Antibody Fv variants against RuvC

The target is crossover junction endodeoxyribonuclease RuvC.

Target sequence: MRVLGVDPGLTRCGVGVVEGVAGRPLTMRGVGVVRTPADAELGLRLVAIEQGIEQWLDEYRPECVAVERVFSQHNVRTVMGTAQASAVAMLCAARRGIPVALHTPSEVKAAVTGSGRADKAQVGAMVTRLLRLDAPPKPADAADALALAICHIWRAPAQNRLQQAVALHASKGRTA

Starting Fv, numbered sequentially along each chain: VH: QITLKESGPTLVKPTQTLTLTCTFSGFSLITGRGGVSWIRQPPGKALEWLASIIPNYHENYNPSLKSRLTVTKDTSKNQVVLTMTNMDPVDTATYYCARSRRRTFIYWGQGTLVTVSS VL: DIQMTQSPSSLSTSVGDRVTITCRASQDISNYLAWYQQKPGKAPKLLIYDADKLQSGVASRFSGSGSGTDFTFTISSLQPEDVATYFCQQADYDPRTFGQGTKLEIK

Structure prediction before any mutation:
């Protein structure tokens, strides 16, 4: 399974591609940041994010996009921008028919480090180890995007079985 | 119509830095998908991918050559520039730039032979 | 790095014959394989991408198949202008790597 992780933000949108299956070694395919000028008009910043996400989808052709679920209550000013960037990432995936998975920050931290309260350095260190990287991911703030992808790969088997069961039930419910 | 053309020196001495320019038309590196890649071919040998550059982003380099390579772009001139340091006679090759997408090389320049000798 | 092994290294056959060239990857690359044609003194030309998809403007006598590690390139009826060297290239993992080539001649 190849997963694009997206850590949404208006100025810096972290992206990372991981490939593997649960219980086996994982491989990083790419990592980076989609950047927008902080002084550009909001609509143009959203266009830049859309173009950046589309470039990554085109280049890596992932089977799923994992996006961080927005739940910050402590910084209302940045939450709106993060939600807007998140919506753009979900739109790009949906237009291509690529499934989107949402994961909370604590969910991702728990999956990668064993603690839902891990700090950024602990997440980065575990991502480096799990992906067998020679050095911490560059750029450093893209480690969360890789962690999202790892989290999804490890949880996808249970999530996929549920989705398959729902889809099978829905197809049996179709009437003429 | 997509075109690419490589330009730069055809003879370089060992230890010197090679600078090649890819001038292209018919697509944009400001927006859109895919990018420009550099590939070389030593005489009578297999092709070797060197580097790629895509819009809004990241340069990718062949790990075996990463310390010697830099790729930059000038989107106002529709140019991509490859810099390769510490040239050696084994680097003698035809150097191509190509329009790349999905890690595949779709449209190629004609190539330029670079000879490295004293 | 993923090694790409082509077979045969050279091939001589007649106009109108079916030509088959194989490419093996040292690990699973799904369907992320391309085929190129290179004539002497010229740049490579993309023929096939994603293992079996024909590039726009390429003659229908060219085709590809396979997935995983084993791939096949076919010319259904060889034409005089098909004299060239043919390369496979994996597009899945960096560094992107090429086969050594198959030189095709008419005799």
């Amino acid at each position: 399974m190849r997963v694009l992780g997206v850590d949404p933000g208006l100025t810096r949108c972290g992206v990372g591609v991981v490939e593997g299956v649960a219980g086996r070694p994982l491989t990083m395919r790419g990592v980076g940041v989609v950047r927008t000028p902080a002084d550009a008009e909001l609509g143009l910043r959203l266009v830049a994010i859309e173009q950046g996400i589309e470039q990554w989808l085109d280049e890596y052709r992932p089977e799923c996009v994992a996006v961080e679920r927005v739940f910050s209550q402590h910084n209302v000013r940045t939450v709106m921008g993060t939600a807007q960037a998140s919506a753009v990432a979900m739109l790009c995936a949906a237009r291509r028919g690529i499934p989107v998975a949402l994961h909370t920050p604590s969910e991702v931290k728990a999956a990668v480090t064993g603690s839902g309260r891990a700090d950024k350095a602990q997440v980065g260190a575990m991502v480096t180890r799990l992906l067998r990287l020679d050095a911490p991911p560059k750029p450093a703030d893209a480690a969360d995007a890789l962690a999202l992808a790892i989290c999804h790969i490890w949880r996808a088997p249970a999530q996929n079985r549920l989705q398959q069961a729902v889809a099978l039930h829905a197809s049996k419910g179709r009437t003429a | 119509q997509i075109t690419l053309k490589e330009s730069g020196p055809t003879l370089v001495k060992p230890t010197q830095t090679l600078t090649l320019t890819c001038t292209f038309s018919g697509f944009s590196l400001i927006t859109g998908r895919g990018g420009v890649s550099w590939i070389r071919q030593p005489p009578g040998k297999a092709l070797e991918w060197l580097a790629s550059i895509i819009p809004n982003y990241h340069e990718n380099y062949n790990p075996s050559l990463k310390s010697r390579l830099t790729v930059t772009k000038d989107t106002s001139k529709n140019q991509v520039v490859l810099t390769m340091t510490n040239m050696d006679p084994v680097d003698t090759a035809t150097y191509y730039c190509a329009r790349s997408r999905r890690r595949t090389f779709i449209y190629w320049g004609q190539g330029t032979l670079v000879t490295v000798s004293s | 790095d993923i090694q790409m092994t082509q077979s045969p290294s050279s091939l001589s056959t007649s106009v109108g014959d079916r030509v088959t060239i194989t490419c093996r990857a040292s690990q699973d690359i799904s369907n992320y394989l391309a085929w190129y044609q290179q004539k002497p003194g010229k740049a490579p030309k993309l023929l096939i991408y994603d293992a079996d998809k024909l590039q726009s403007g390429v003659a229908s006598r060219f085709s590809g198949s396979g997935s995983g590690t084993d791939f096949t390139f076919t010319i259904s009826s060889l034409q005089p202008e098909d004299v060239a060297t043919y390369f496979c290239q994996q597009a899945d993992y960096d560094p992107r790597t090429f086969g050594q080539g198959t030189k095709l001649e008419i005799k």

Every structure and binding outcome here is a computed prediction, and nothing has been measured.

Round 1 makes the mutation heavy-chain Asn56→Leu in CDR-H2, where the asparagine only grazes target Val34, Arg35 and Gly52. The prediction for Asn56→Leu is strongly affinity-reducing, and the starting design remains the running best. The variant has no reliable modelled placement on the target, so there are no new contacts to read. The loop may need a polar residue here despite its light contact.

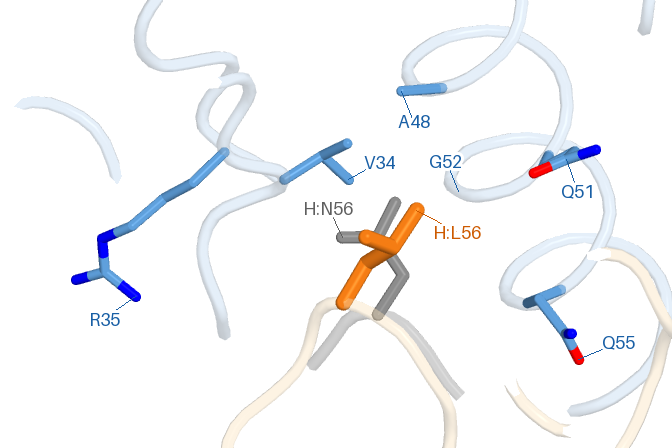
Heavy-chain Asn56→Leu near target Val34, Arg35 and Gly52, with the old side chain gray, the new one orange and target residues blue. Here and below, any dashes link polar atoms that lie close in one sampled model; a bond that most other predictions lack is treated as absent in the text.

Round 2 tries light-chain Ser30→Lys in CDR-L1, where the serine has no consistent contact with the target. The predicted consequence is strengthened binding, and the mutation is carried forward. The lysine forms a salt bridge with target Glu19, and light-chain Asp92 gains a backbone hydrogen bond to target Arg2. These gains probably outweigh the cost of placing the lysine's positive charge near that same arginine.

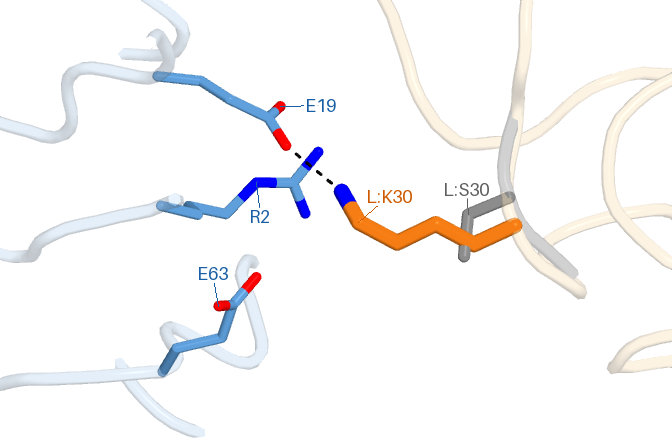
Light-chain Ser30→Lys with target Arg2, Glu19 and Glu63.

Round 3 combines heavy-chain Asn56→Asp/Asn60→Glu/Arg103→Leu. Asn56 brushes target Val33, Val34, Arg35 and Gln55, and Asn60 brushes target Arg29 and Tyr60. Arg103, in CDR-H3, hydrogen-bonds to the backbone of target Glu59 and lies against target Tyr60, near target Arg2. After these mutations, the binder is expected to bind far more loosely, and none is kept. No dependable pose emerges. Adding two acids and removing a base opposite an acidic helix may be unfavorable, but the three effects cannot be separated.

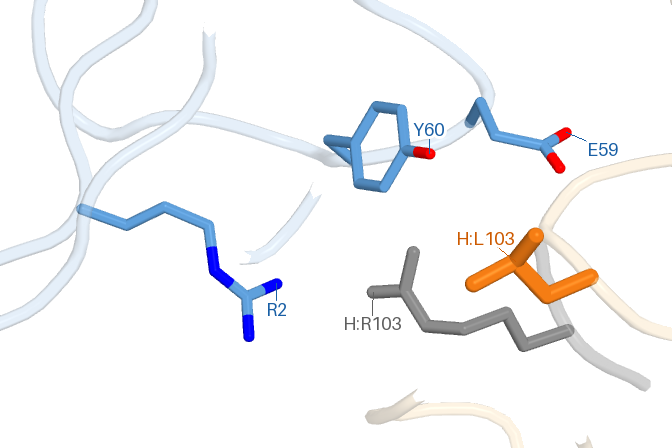
Heavy-chain Arg103→Leu with target Arg2, Glu59 and Tyr60.

Round 4 combines heavy-chain Arg33→Asn/Asn56→Val/Arg101→Asn. Arg33, in CDR-H1, forms a salt bridge with target Glu54 and rests on target Asp58, near target Arg96. Asn56 has the same glancing contacts as before, and Arg101, in CDR-H3, packs and pairs its charge with target Asp58. With these mutations, the modelled hold on the target loosens greatly, and the running best stands. The complex cannot be placed with confidence. Losing two charge pairs is a plausible cause, though the valine may also contribute.

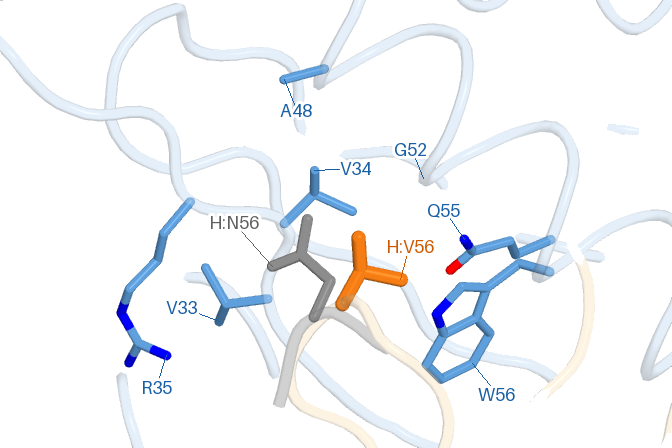
Heavy-chain Asn56→Val with target Val33, Val34, Arg35 and Gln55.

Round 5 tests heavy-chain Asn56→Phe alone, replacing the asparagine that skims target Val33 through Arg35 and Gln55. Predicted binding is worse than that of the running best. The ring settles against target Gln51 and Gly52, and heavy-chain Gly34 gains a backbone hydrogen bond to target Gln55. These added contacts do not explain the loss. Since the smaller leucine also fares badly, hydrophobic character seems a likelier problem than bulk alone.

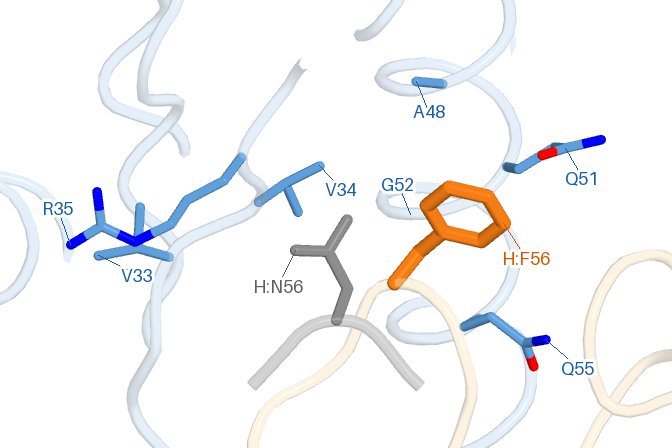
Heavy-chain Asn56→Phe with target Arg35, Gln51, Gly52 and Gln55.

Round 6 makes heavy-chain Arg33→Ser, shortening the side chain that spans target Glu54 and Asp58. The mutation is computed to be strongly affinity-reducing and is dropped. Serine touches target Gln55 instead. Heavy-chain Arg103 also trades its hydrogen bond to the backbone of target Glu59 for a salt bridge with that residue. The cost may come from leaving the Glu54 and Asp58 patch of the target with little in return, together with the shift in CDR-H3 contacts.

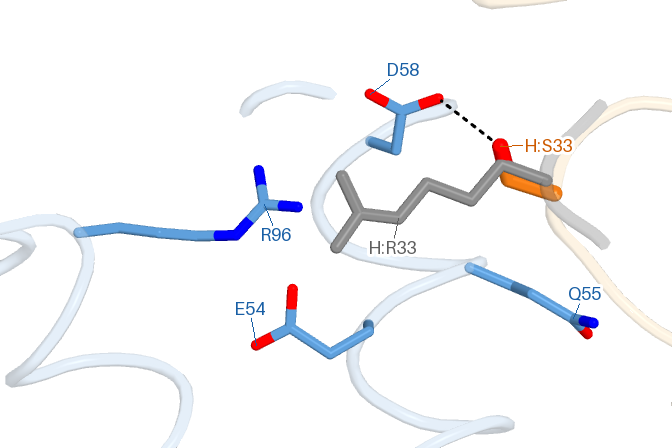
Heavy-chain Arg33→Ser with target Glu54, Gln55, Asp58 and Arg96.

Round 7 tries heavy-chain Arg102→Asn in CDR-H3. The arginine lies against target Asp58 and Arg61, forms a salt bridge with Asp58, and makes backbone-mediated hydrogen bonds with target Asp58 and Glu59. The modelled consequence is weakened binding, so the arginine stays. Asparagine makes only a backbone hydrogen bond to target Arg61. Relief from the nearby positive charges of target Arg61 and Arg96 apparently does not repay the loss of so broad a contact.

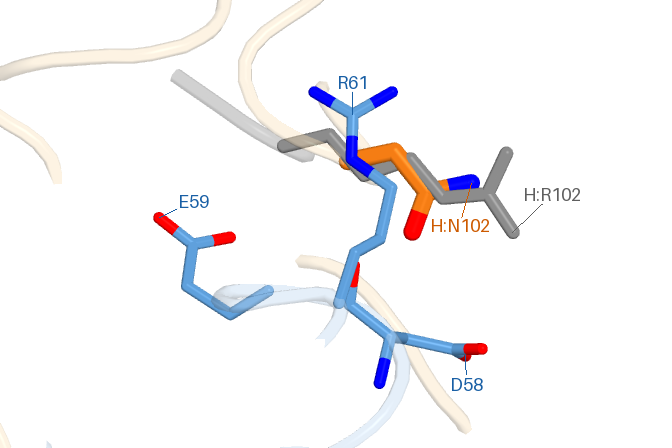
Heavy-chain Arg102→Asn with target Asp58, Glu59 and Arg61.

Round 8 makes heavy-chain Tyr57→Asp in CDR-H2, where the ring leans on target Arg35. After Tyr57→Asp, the binder is predicted to bind tighter, and this variant becomes the running best. The aspartate has no persistent target contact, so direct contacts do not account for the gain. Longer-range attraction to target Arg35 is one possibility.

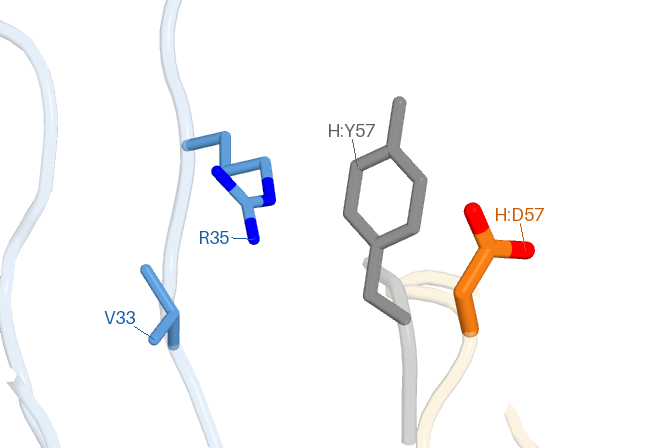
Heavy-chain Tyr57→Asp with target Val33 and Arg35.

Round 9 tests heavy-chain Gly32→Asp in CDR-H1, where the glycine backbone hydrogen-bonds to target Gln55. With Gly32→Asp, the computed hold on the target is essentially unchanged, and the running best keeps glycine. Aspartate makes the same bond. The position probably tolerates a side chain because its contact runs through the main chain.

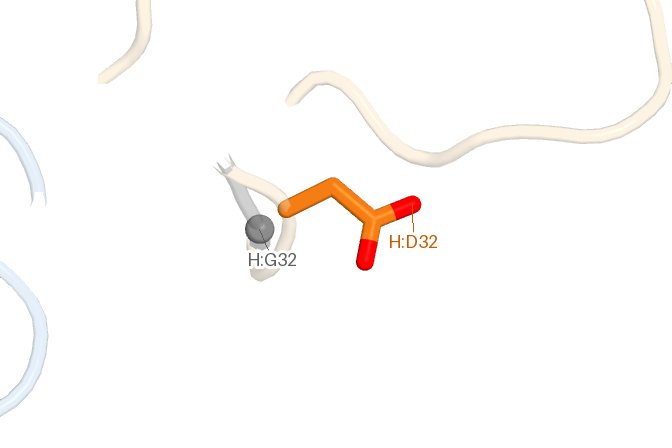
Heavy-chain Gly32→Asp, with no target residue near enough to be drawn.

Round 10 makes heavy-chain His58→Asn in CDR-H2. The histidine sits against target Trp56 and Tyr60 and hydrogen-bonds to the tyrosine. Modelled binding is worse than that of the running best. Asparagine retains the hydrogen bond and the tryptophan contact but no longer packs against the tyrosine, while heavy-chain Ile54 gains contact with target Glu59. This suggests that the flat histidine ring contributes something a hydrogen bond alone cannot.

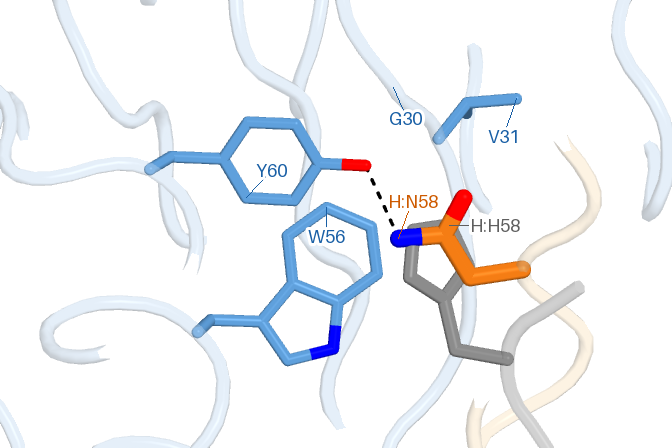
Heavy-chain His58→Asn with target Val31, Trp56 and Tyr60.

Round 11 tries light-chain Tyr32→Leu in CDR-L1, where the tyrosine lies against target Arg61. The prediction marks Tyr32→Leu as affinity-reducing, and it is set aside. Leucine scarcely reaches the arginine. An aromatic face can support an arginine through both packing and cation–π attraction, which a shorter, branched side chain probably cannot match.

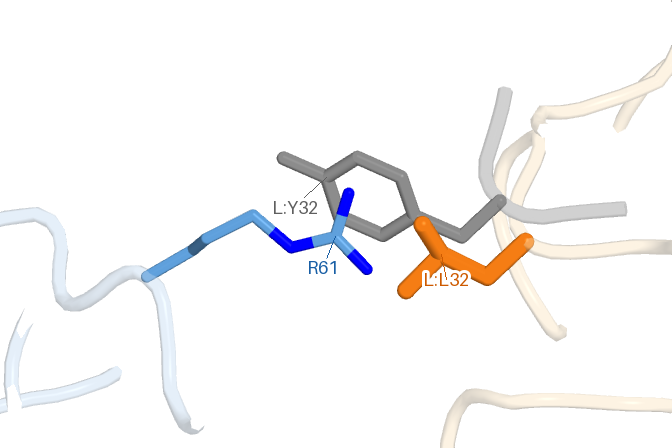
Light-chain Tyr32→Leu with target Arg61.

Round 12 tests heavy-chain His58→Ile, again replacing the ring that contacts target Trp56 and Tyr60. The expected consequence is weakened binding, and histidine stays. Isoleucine still meets the tryptophan but loses both the packing and the hydrogen bond with the tyrosine. Heavy-chain Ile54 picks up target Glu59, and heavy-chain Asn56 hydrogen-bonds to target Gln55, but these gains seem too small to compensate.

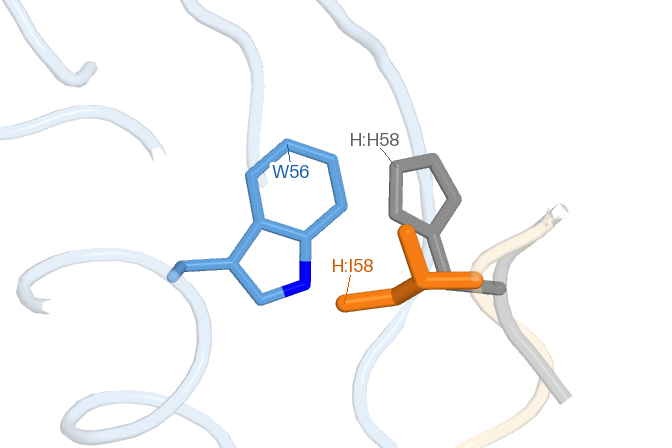
Heavy-chain His58→Ile with target Trp56, the old binder superimposed on the new pose.

Round 13 makes heavy-chain Asn60→Phe in CDR-H2. In the running best, this asparagine hydrogen-bonds to target Tyr60. After Asn60→Phe, the binder is predicted to bind more loosely, and the mutation is not kept. The ring presses against target Glu59 and Tyr60 but cannot make the hydrogen bond. Trading a polar bond for a nonpolar group beside a carboxylate may cost more than the packing returns.

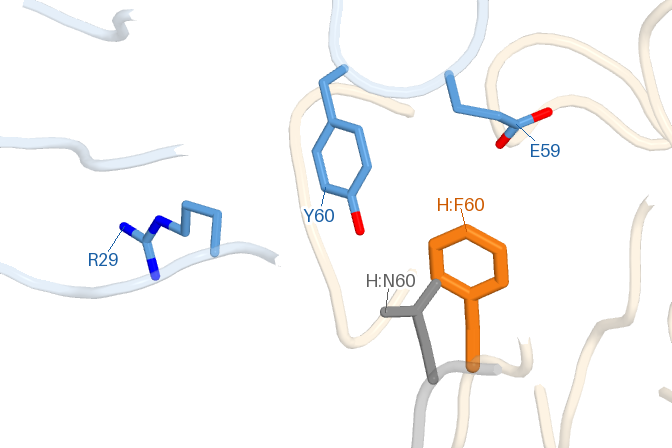
Heavy-chain Asn60→Phe with target Arg29, Glu59 and Tyr60.

Round 14 tries heavy-chain His58→Ala, leaving a methyl group where the ring meets target Trp56 and Tyr60. With His58→Ala, the predicted hold loosens sharply, and the running best stands. Alanine touches only the tryptophan, and heavy-chain Gly32 loses its backbone hydrogen bond to target Gln55. Asparagine and isoleucine cost less, which suggests that filling this space matters and may help seat the neighboring CDR-H1 loop.

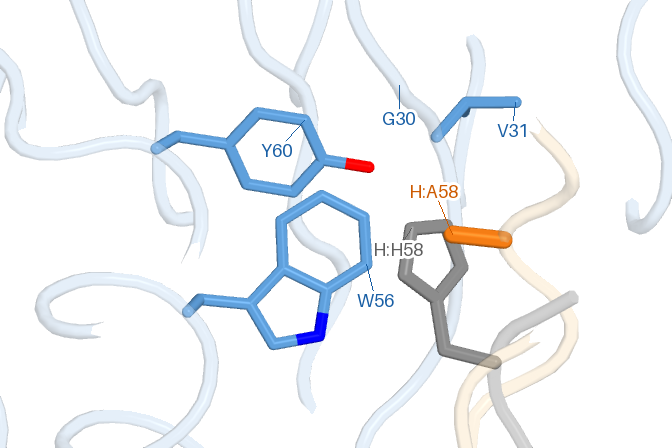
Heavy-chain His58→Ala with target Val31, Trp56 and Tyr60.

Round 15 makes light-chain Tyr32→Asp, putting an acid in place of the ring that rests on target Arg61. Computed binding is worse than that of the running best. The aspartate forms a salt bridge with that arginine, and heavy-chain Arg103 gains one with target Glu59. Taken with the leucine result, this points to aromatic packing as the more valuable interaction here, perhaps because a charge pair must compete with water.

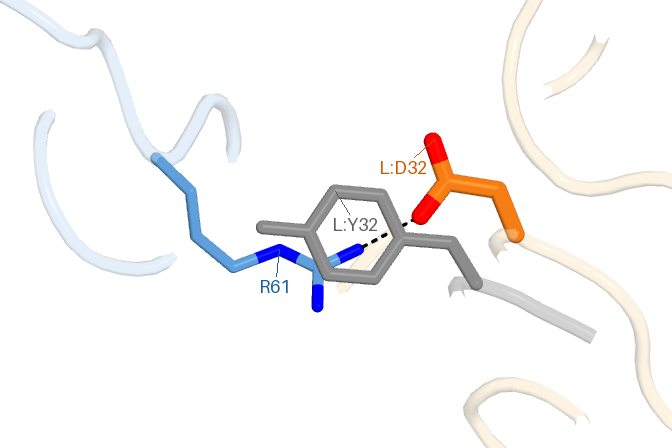
Light-chain Tyr32→Asp with target Arg61.

Round 16 tests heavy-chain Thr31→Ser in CDR-H1, where the threonine lightly touches target Gln51 and Gln55. The prediction for Thr31→Ser is affinity-neutral, and threonine is retained. Serine makes the same faint contacts, although heavy-chain His58 loses its packing against target Tyr60. The threonine methyl appears to add little, and that packing contact alone may not explain why the histidine is so hard to replace.

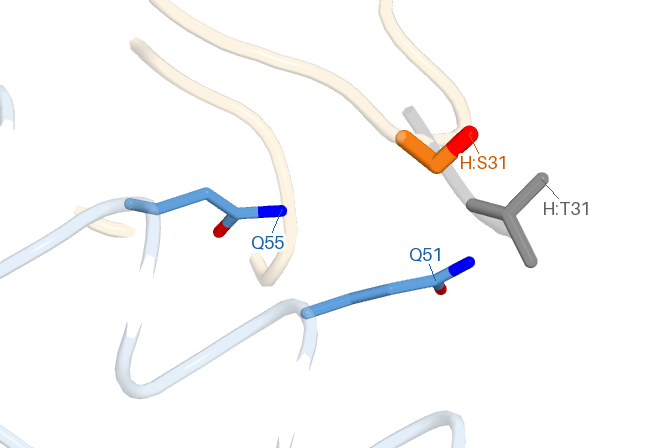
Heavy-chain Thr31→Ser with target Gln51 and Gln55.

Round 17 combines heavy-chain Gly32→Asp/Arg33→Pro/Pro55→Gly. Gly32 bonds through its backbone to target Gln55, and Arg33 lies across target Glu54 and Asp58 with a salt bridge to the former. Pro55, in CDR-H2, rests on target Gln55. The predicted consequence is strengthened binding, and all three mutations are kept.

In the heavy chain, Asp32 preserves the backbone bond, Pro33 sits against target Asp58, and Gly55 only skims target Gln55. Heavy-chain Leu29 and Ile30 gain backbone hydrogen bonds to that glutamine, and heavy-chain Thr31 closes onto target Gln51. Heavy-chain Arg102 gives up its packing and salt bridge with target Asp58 and is no longer near target Arg96. Unlike serine, proline maintains the Asp58 contact, and it may stiffen CDR-H1 while the new glycine makes room for a closer approach. No single mutation can be credited, and Gly32→Asp alone is predicted to be neutral.

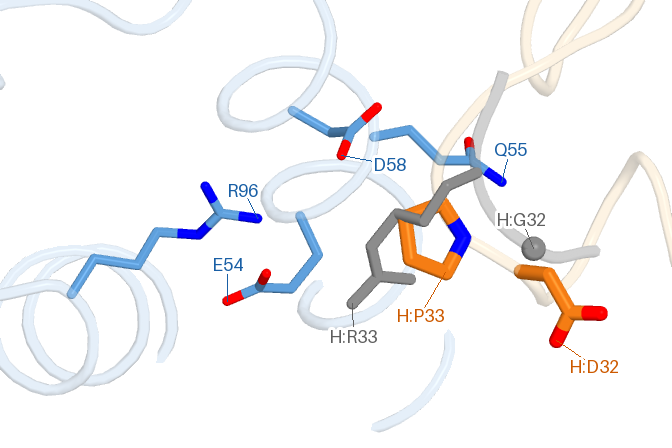
Heavy-chain Gly32→Asp/Arg33→Pro with target Glu54, Gln55, Asp58 and Arg96.

The best design overall carries light-chain Ser30→Lys and heavy-chain Gly32→Asp/Arg33→Pro/Pro55→Gly/Tyr57→Asp. It is predicted to bind far better than the start, and its interface is modelled with confidence.

Final sequence: VH: QITLKESGPTLVKPTQTLTLTCTFSGFSLITDPGGVSWIRQPPGKALEWLASIIGNDHENYNPSLKSRLTVTKDTSKNQVVLTMTNMDPVDTATYYCARSRRRTFIYWGQGTLVTVSS VL: DIQMTQSPSSLSTSVGDRVTITCRASQDIKNYLAWYQQKPGKAPKLLIYDADKLQSGVASRFSGSGSGTDFTFTISSLQPEDVATYFCQQADYDPRTFGQGTKLEIK

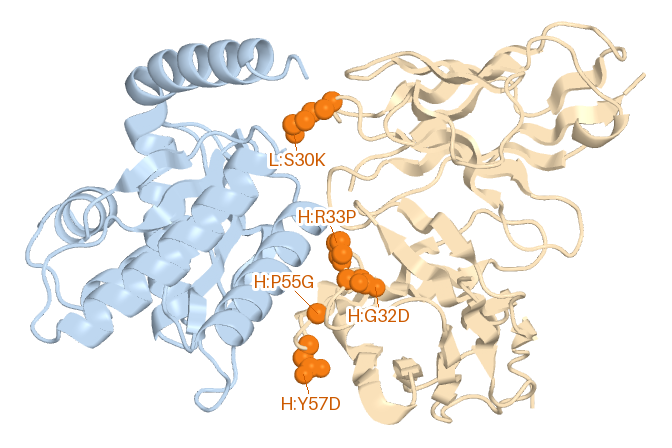
The whole final complex, with the target pale blue, the binder pale orange and the side chains that differ from the start as orange spheres.

The predictions favor a binder that follows the target helix from Gln51 to Tyr60. The heavy-chain backbone at positions 29, 30 and 32 hydrogen-bonds to target Gln55, and position 33 covers target Asp58. Heavy-chain Arg101 and Arg103 supply positive charges for target Asp58 and Glu59, though neither is tested alone. Target Trp56 and Tyr60 are best served by a polar ring at heavy-chain 58 and a small hydrogen-bonding side chain at heavy-chain 60.

Beside the helix, the models favor surrounding target Arg61 with aromatic light-chain Tyr32, acidic light-chain Asp50 and the long side chain of heavy-chain Arg102. They pair light-chain Lys30 with target Glu19 and light-chain Asp92 with target Arg2, and they prefer aspartate to tyrosine at heavy-chain 57.

The predictions disfavor hydrophobic residues at heavy-chain 56, phenylalanine at heavy-chain 60, a lone serine substitution at heavy-chain 33, shortening heavy-chain Arg102, and removing the ring of heavy-chain His58 or light-chain Tyr32. At several of these sites, a new salt bridge or extra packing does not make up for the side chain it replaces.